The binder covers a mostly helical patch on the polar-differentiation response regulator DivK, where leucine, isoleucine and valine side chains lie between a threonine and a group of glutamates. The starting design is a minibinder of 63 residues.

Target sequence: MIENKLVIAVVDDDSRLLESMEDLLESTGYMARCFSSPVSLLTRGLGGIDLVITDIGMPDINGFELREIVQEVRPDIPVFLITGRHEIADQERAQGITGFFRKPFDGQALLAAIGEALHKRRMEGGHEN

Starting binder sequence: SRARMKFSIQEKIAAYLIKMIRIKKKIKEAQGSNKMVKKYKKELKEAHDAFMFLVNLLEALFP

In silico complex, binder last:
Amino acid sequence: MIENKLVIAVVDDDSRLLESMEDLLESTGYMARCFSSPVSLLTRGLGGIDLVITDIGMPDINGFELREIVQEVRPDIPVFLITGRHEIADQERAQGITGFFRKPFDGQALLAAIGEALHKRRMEGGHEN
Amino acid sequence: SRARMKFSIQEKIAAYLIKMIRIKKKIKEAQGSNKMVKKYKKELKEAHDAFMFLVNLLEALFP
């Protein structure tokens, strides 16, 4: 387990949320990479990233658009969406999205979902090596 | 410098990714106009080709 620090990208324009997420993820044993915008994530590239958590309500590139881009470039990594808004959570746009959370969210529920998604990814990736 | 050249290529790649998603939305919104759908599909193809060129260039220069 030399590379036991899986890398989780967190995208949100709220720096206090980014700090809280970094603390939570790193206390659990993940490496957090925090980005204040989708553009900064995409410019750094998706290499070495194992999961993306993104806010939906960002200017210019919203979280659904970022999810689409990640799915085109790295379909192997899960994308979780978080929102502070009461919109489309039960609508077709959220259909089939297992990592959808509303702010404020339960940190333990988030961590459990992250662990499950990364475990499932490892099982599927092992078959395609 | 090599670092600045690498970053510049990465920025262009990000811009084309954003552009392609936006063109895909235009195609969806243009349903009902074969002329506009054809136009946007051509633009999408061109953006995708530019994206692929830049990805390959990045790999060749910074393996």

The binder meets this surface with its first helix. Binder F7 rests on target T43, A14 on target L42, L17 on target I69 and V73, I18 on target L42 and I61, and I21 on target E65, E68 and I69. Binder R22 and K25 form salt bridges with target E65, and K24 with target E72. Below, residues belong to the binder unless marked as the target's.

All structures and binding changes described here are computed, not measured. Each variant is built from and compared with the reference, meaning the best design up to that point.

## Variant 1: F7→Y/Q10→M/E11→L

Predicted affinity following F7→Y/Q10→M/E11→L turns out lower. In the reference, F7 lies against target T43, Q10 grazes target T43 and R44, and E11 grazes target T43. The replacements add a hydroxyl to the ring and make two polar positions hydrophobic. The variant has no reliably modelled pose, and the loss cannot be assigned to any one replacement.

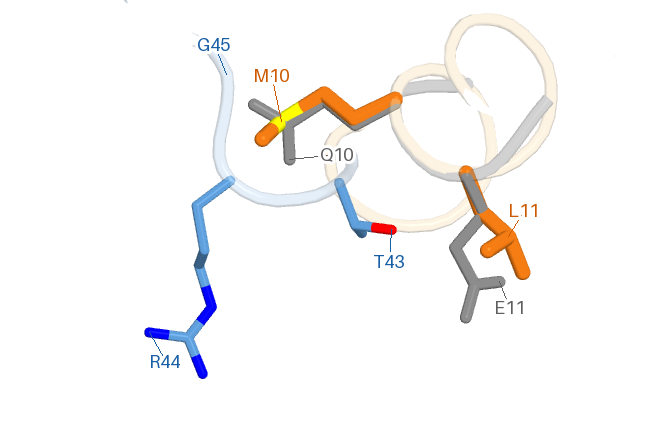
Q10→M/E11→L laid onto the reference pose near target T43, R44 and G45, with old side chains in gray, new ones in orange and target residues in blue. Only one of the repeated predictions is pictured each time, with dashes for its possible hydrogen bonds; the text goes by what most predictions agree on, which may be fewer bonds.

## Variant 2: A14→V

With A14→V, the binder is predicted to grip the target less well. The alanine methyl group sits against target L42, whereas the valine variant cannot be placed with confidence. A branched side chain may be too bulky where the helix approaches the target closely.

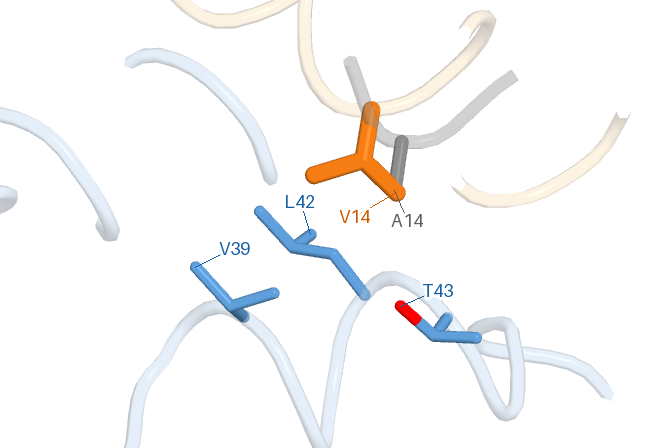
A14→V beside target V39, L42 and T43.

## Variant 3: Q10→N

The computed effect of Q10→N is to lower affinity. Q10 only brushes target T43 and R44, yet shortening it by one methylene while keeping the amide leaves the binding pose uncertain. Such light contacts do not explain the loss, although asparagine's weaker helix propensity could contribute.

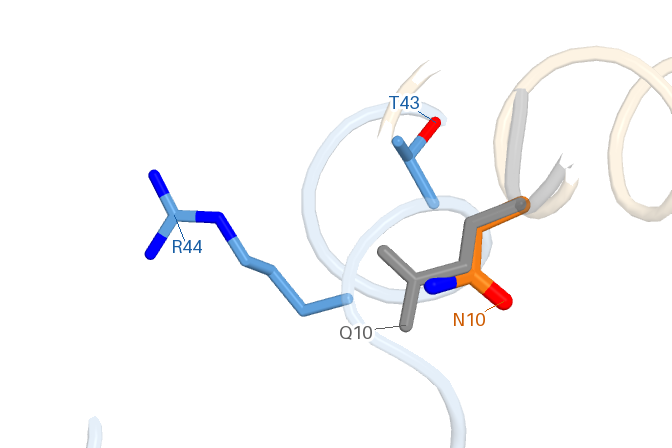
Q10→N laid onto the reference pose, near target T43 and R44.

## Variant 4: L17→Y

Introducing L17→Y decreases the binder's expected affinity. L17 nestles against target I69 and V73, and no dependable pose emerges with tyrosine in its place. This aliphatic surface probably accommodates leucine more readily than a long, rigid ring with a polar tip.

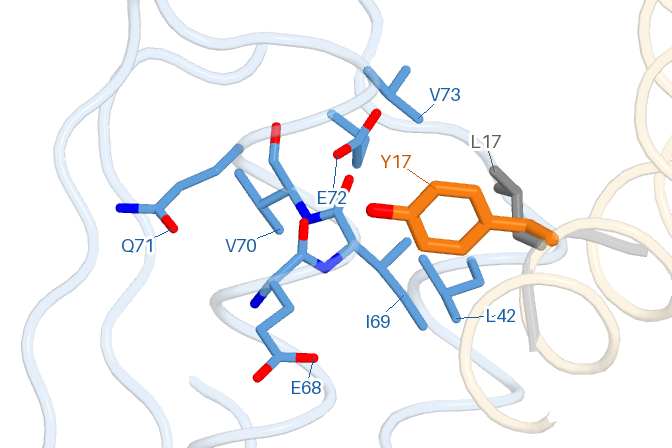
L17→Y laid onto the reference pose, with target L42 and E68 through V73.

## Variant 5: I21→V

Modelled affinity following I21→V turns out higher. Isoleucine contacts target E65, E68 and I69, while valine, one carbon smaller, keeps target E68 and I69 and withdraws from target E65. Isoleucine's particular shape may fit awkwardly here, though the contacts alone do not establish why valine helps. This variant becomes the reference.

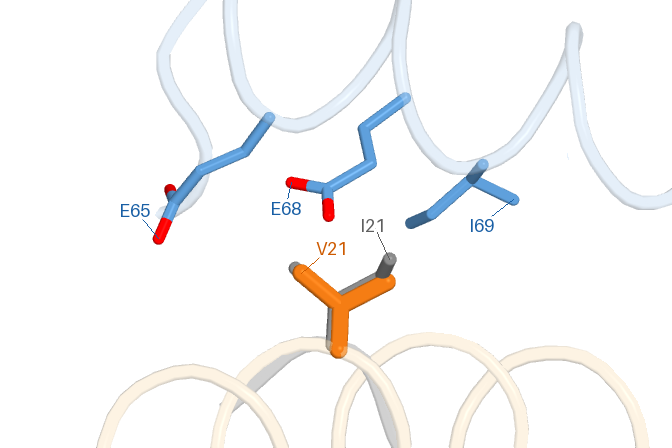
I21→V against target E65, E68 and I69.

## Variant 6: R22→H

With R22→H, the predicted grip on the target is much weaker. R22 donates a hydrogen bond to the backbone of target D60 and forms a salt bridge with target E65. Histidine is shorter and mostly uncharged, so it is unlikely to reproduce that arrangement, and the variant lacks a well-defined pose.

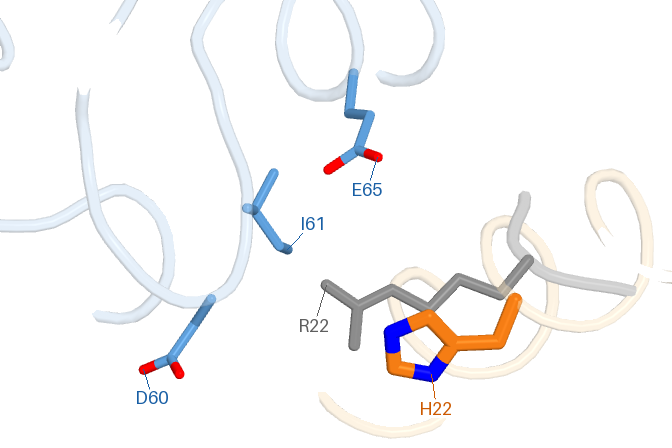
R22→H near target D60, I61 and E65.

## Variant 7: R22→M

The effect of R22→M is to lower computed affinity sharply. Methionine is long and flexible, but it can neither donate a hydrogen bond to target D60 nor pair with the charge of target E65. The binder's placement becomes uncertain, suggesting that length does not substitute for the guanidinium group in this reference.

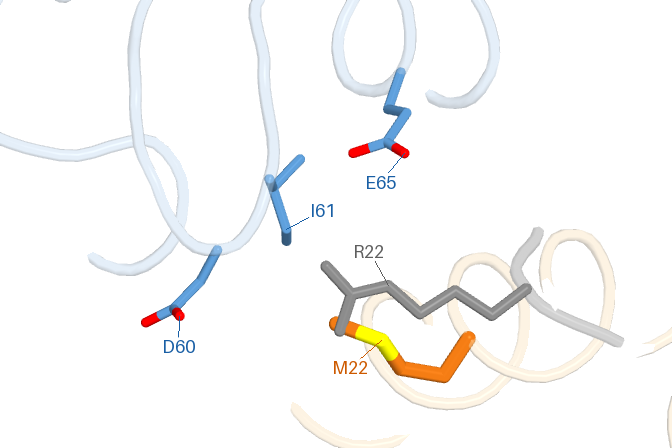
R22→M near target D60, I61 and E65.

## Variant 8: F7→Y/A14→M/K24→M

Introducing F7→Y/A14→M/K24→M greatly decreases predicted affinity. The replacements alter the ring on target T43, enlarge the small residue against target L42 and remove the charge that pairs with target E72. No trustworthy pose results. Crowding at position 14 would agree with A14→V, but the three effects are not separated.

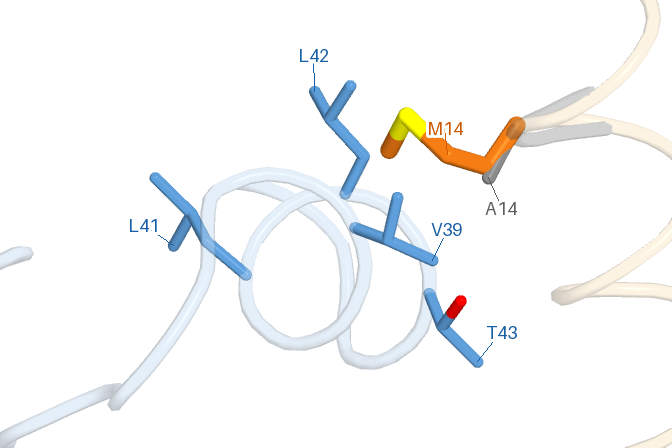
A14→M laid onto the reference pose, with target V39, L41, L42 and T43.

## Variant 9: Q10→F

Expected affinity following Q10→F turns out far lower. In the current reference Q10 lies against target T43, whereas the phenylalanine variant has no reliable placement. A large nonpolar ring may suit this polar edge poorly. Together with Q10→N, the result suggests that both the reach and the polarity of glutamine are useful.

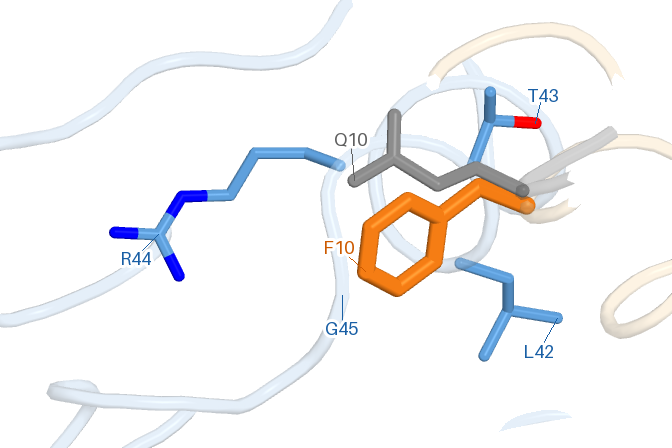
Q10→F beside target L42, T43, R44 and G45.

## Variant 10: I18→L

With I18→L, the binder is modelled as gripping the target far less well. I18 fits against target L42 and I61, and the pose becomes doubtful with leucine. Because the two side chains match in size and are similarly hydrophobic, the position of the branch is probably what matters.

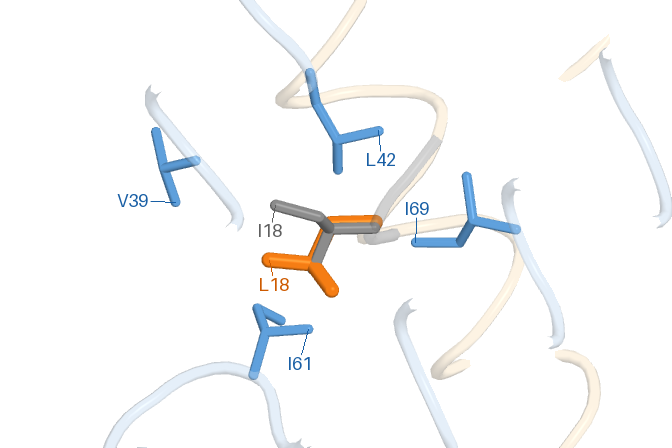
I18→L laid onto the reference pose, among target V39, L42, I61 and I69.

## Variant 11: I18→E

The predicted effect of I18→E is to lower affinity. The binder adopts a different pose, in which E18 makes no lasting contact with the target. Burying a carboxylate against target L42 and I61, where isoleucine sat, would be costly and may account for the shift. The smaller loss than with leucine therefore does not show that glutamate fits the original site.

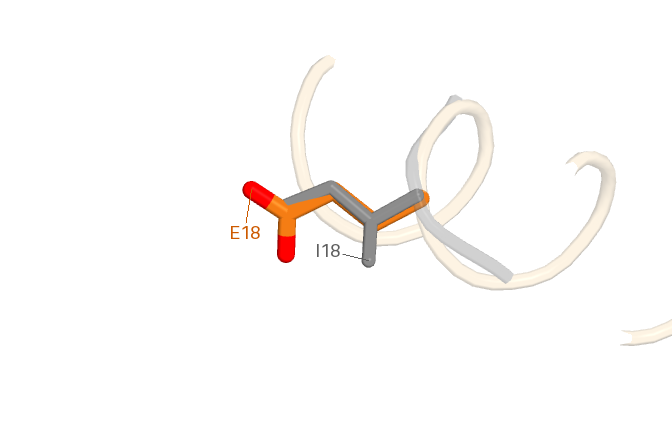
I18→E with the reference binder laid onto the new pose, where no target residue is near enough to be drawn.

## Variant 12: E11→K

Introducing E11→K leaves computed affinity essentially unchanged. E11 leans on target T43 in the current reference, while lysine only skims it. Tolerance of a charge reversal suggests that the charge here contributes little to the interface. The reference keeps E11.

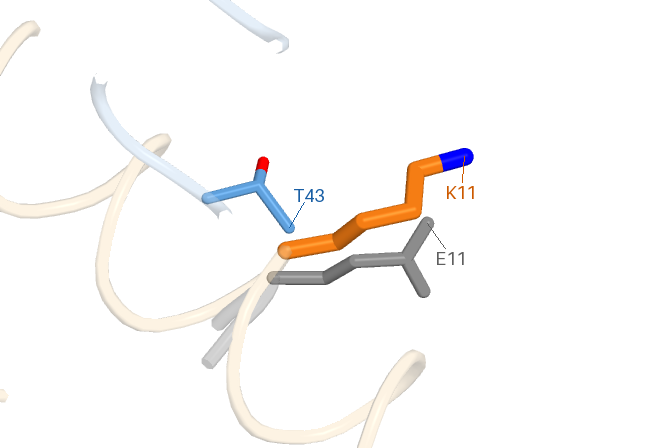
E11→K next to target T43.

## Variant 13: E11→T

Predicted affinity following E11→T turns out about the same. The shorter, neutral threonine also reduces the contact with target T43 to a light touch. Close packing from this position appears dispensable, and the replacement is not carried forward.

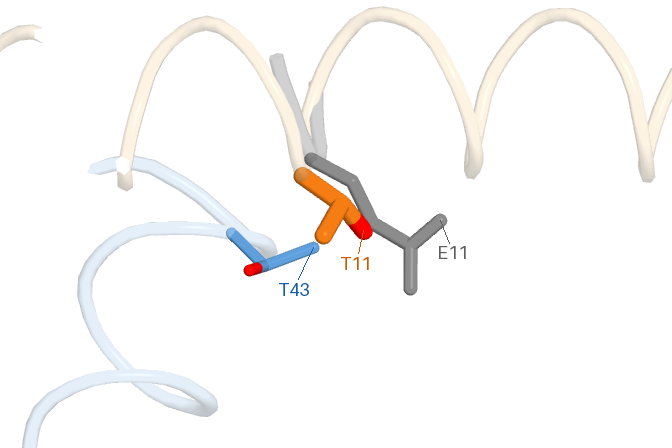
E11→T next to target T43.

## Variant 14: F51→Y

With F51→Y, the binder is predicted to grip the target much better. Position 51 lies on the second helix, where phenylalanine has no persistent contact with the target. Tyrosine adds a hydroxyl and just reaches target V73, a contact too slight to explain so large a gain. An indirect effect on how the binder's helices sit together is possible but not shown. This variant, carrying V21 and Y51, becomes the reference.

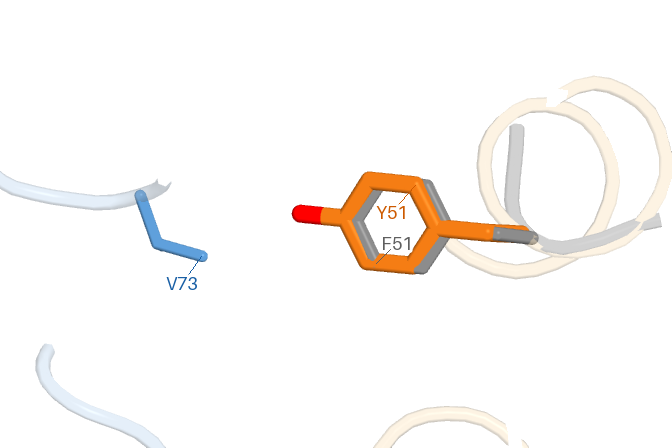
F51→Y near target V73.

## Variant 15: Q10→H/E11→N/R22→N

The combined effect of Q10→H/E11→N/R22→N is a steep fall in modelled affinity. In the reference, Q10 and E11 rest on target T43, while R22 hydrogen-bonds to the backbone of target D60 and both lies against and pairs with target E65. The variant cannot be positioned reliably. Earlier single replacements point to positions 10 and 22 more than to 11, although none tested these particular side chains.

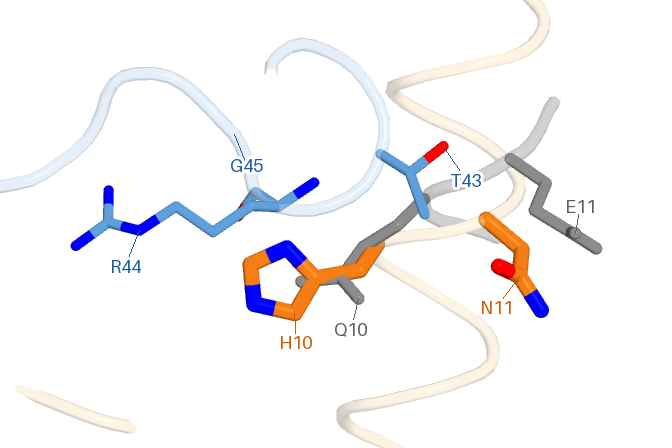
Q10→H/E11→N near target T43, R44 and G45.

## Variant 16: V21→L/K24→R/K28→R

Introducing V21→L/K24→R/K28→R increases predicted affinity. L21 keeps valine's contacts with target E68 and I69 and also reaches target E65. The salt bridge from position 24 moves from target E72 to target E68, and R28 pairs with target E68 as well, where K28 had no stable contact. Meanwhile, R22 loses its hydrogen bond to target D60 and its salt bridge with target E65.

The new packing and charge pairing around target E68 plausibly outweigh those losses, but no single replacement can be credited. All three are carried forward.

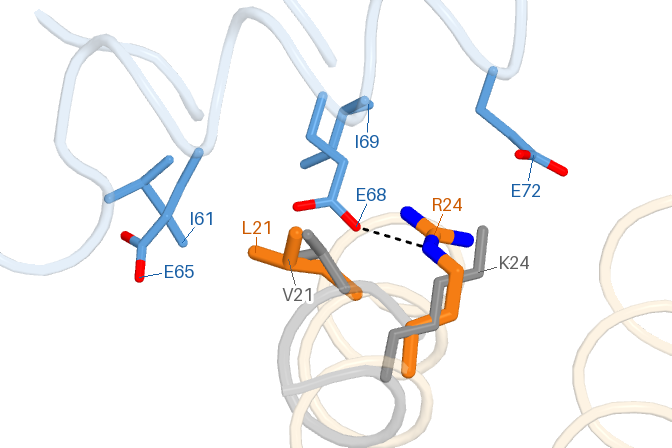
V21→L/K24→R with target I61, E65, E68, I69 and E72.

## The final design and the target's preferences

Variant 16 is the best design overall, with much higher predicted affinity than the start and a confidently modelled interface. It differs from the start by I21→L/K24→R/K28→R/F51→Y.

Final binder sequence: SRARMKFSIQEKIAAYLIKMLRIRKKIREAQGSNKMVKKYKKELKEAHDAYMFLVNLLEALFP

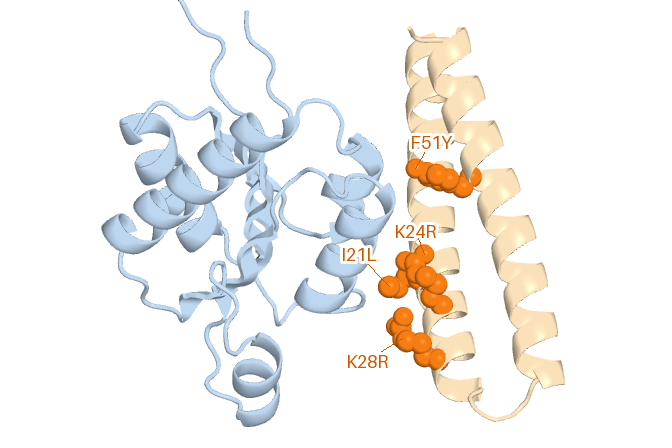
The whole final complex, with the target in pale blue, the binder in pale orange and side chains that differ from the start as orange spheres.

The predictions favor a helix with a closely fitted hydrophobic face: a small A14 against target L42 and T43, L17 against target I69 and V73, and β-branched I18 against target L42 and I61. Position 21 takes an aliphatic side chain over target E68 and I69, either valine or, alongside R24 and R28, leucine. At one end, F7 and Q10 cover target T43, although F7 is never varied alone. At the other, long basic side chains meet the glutamates, with K25 pairing with target E65, and R24 and R28 with target E68. Tyrosine is strongly favored over phenylalanine at position 51, and position 11 accepts glutamate, lysine or threonine.

The predictions argue against enlarging A14, placing tyrosine at 17, changing the branching or charge of I18, and exchanging Q10 for asparagine or phenylalanine. They also favor keeping R22: its polar contacts are absent from the final model, but every variant that replaces it has far lower predicted affinity.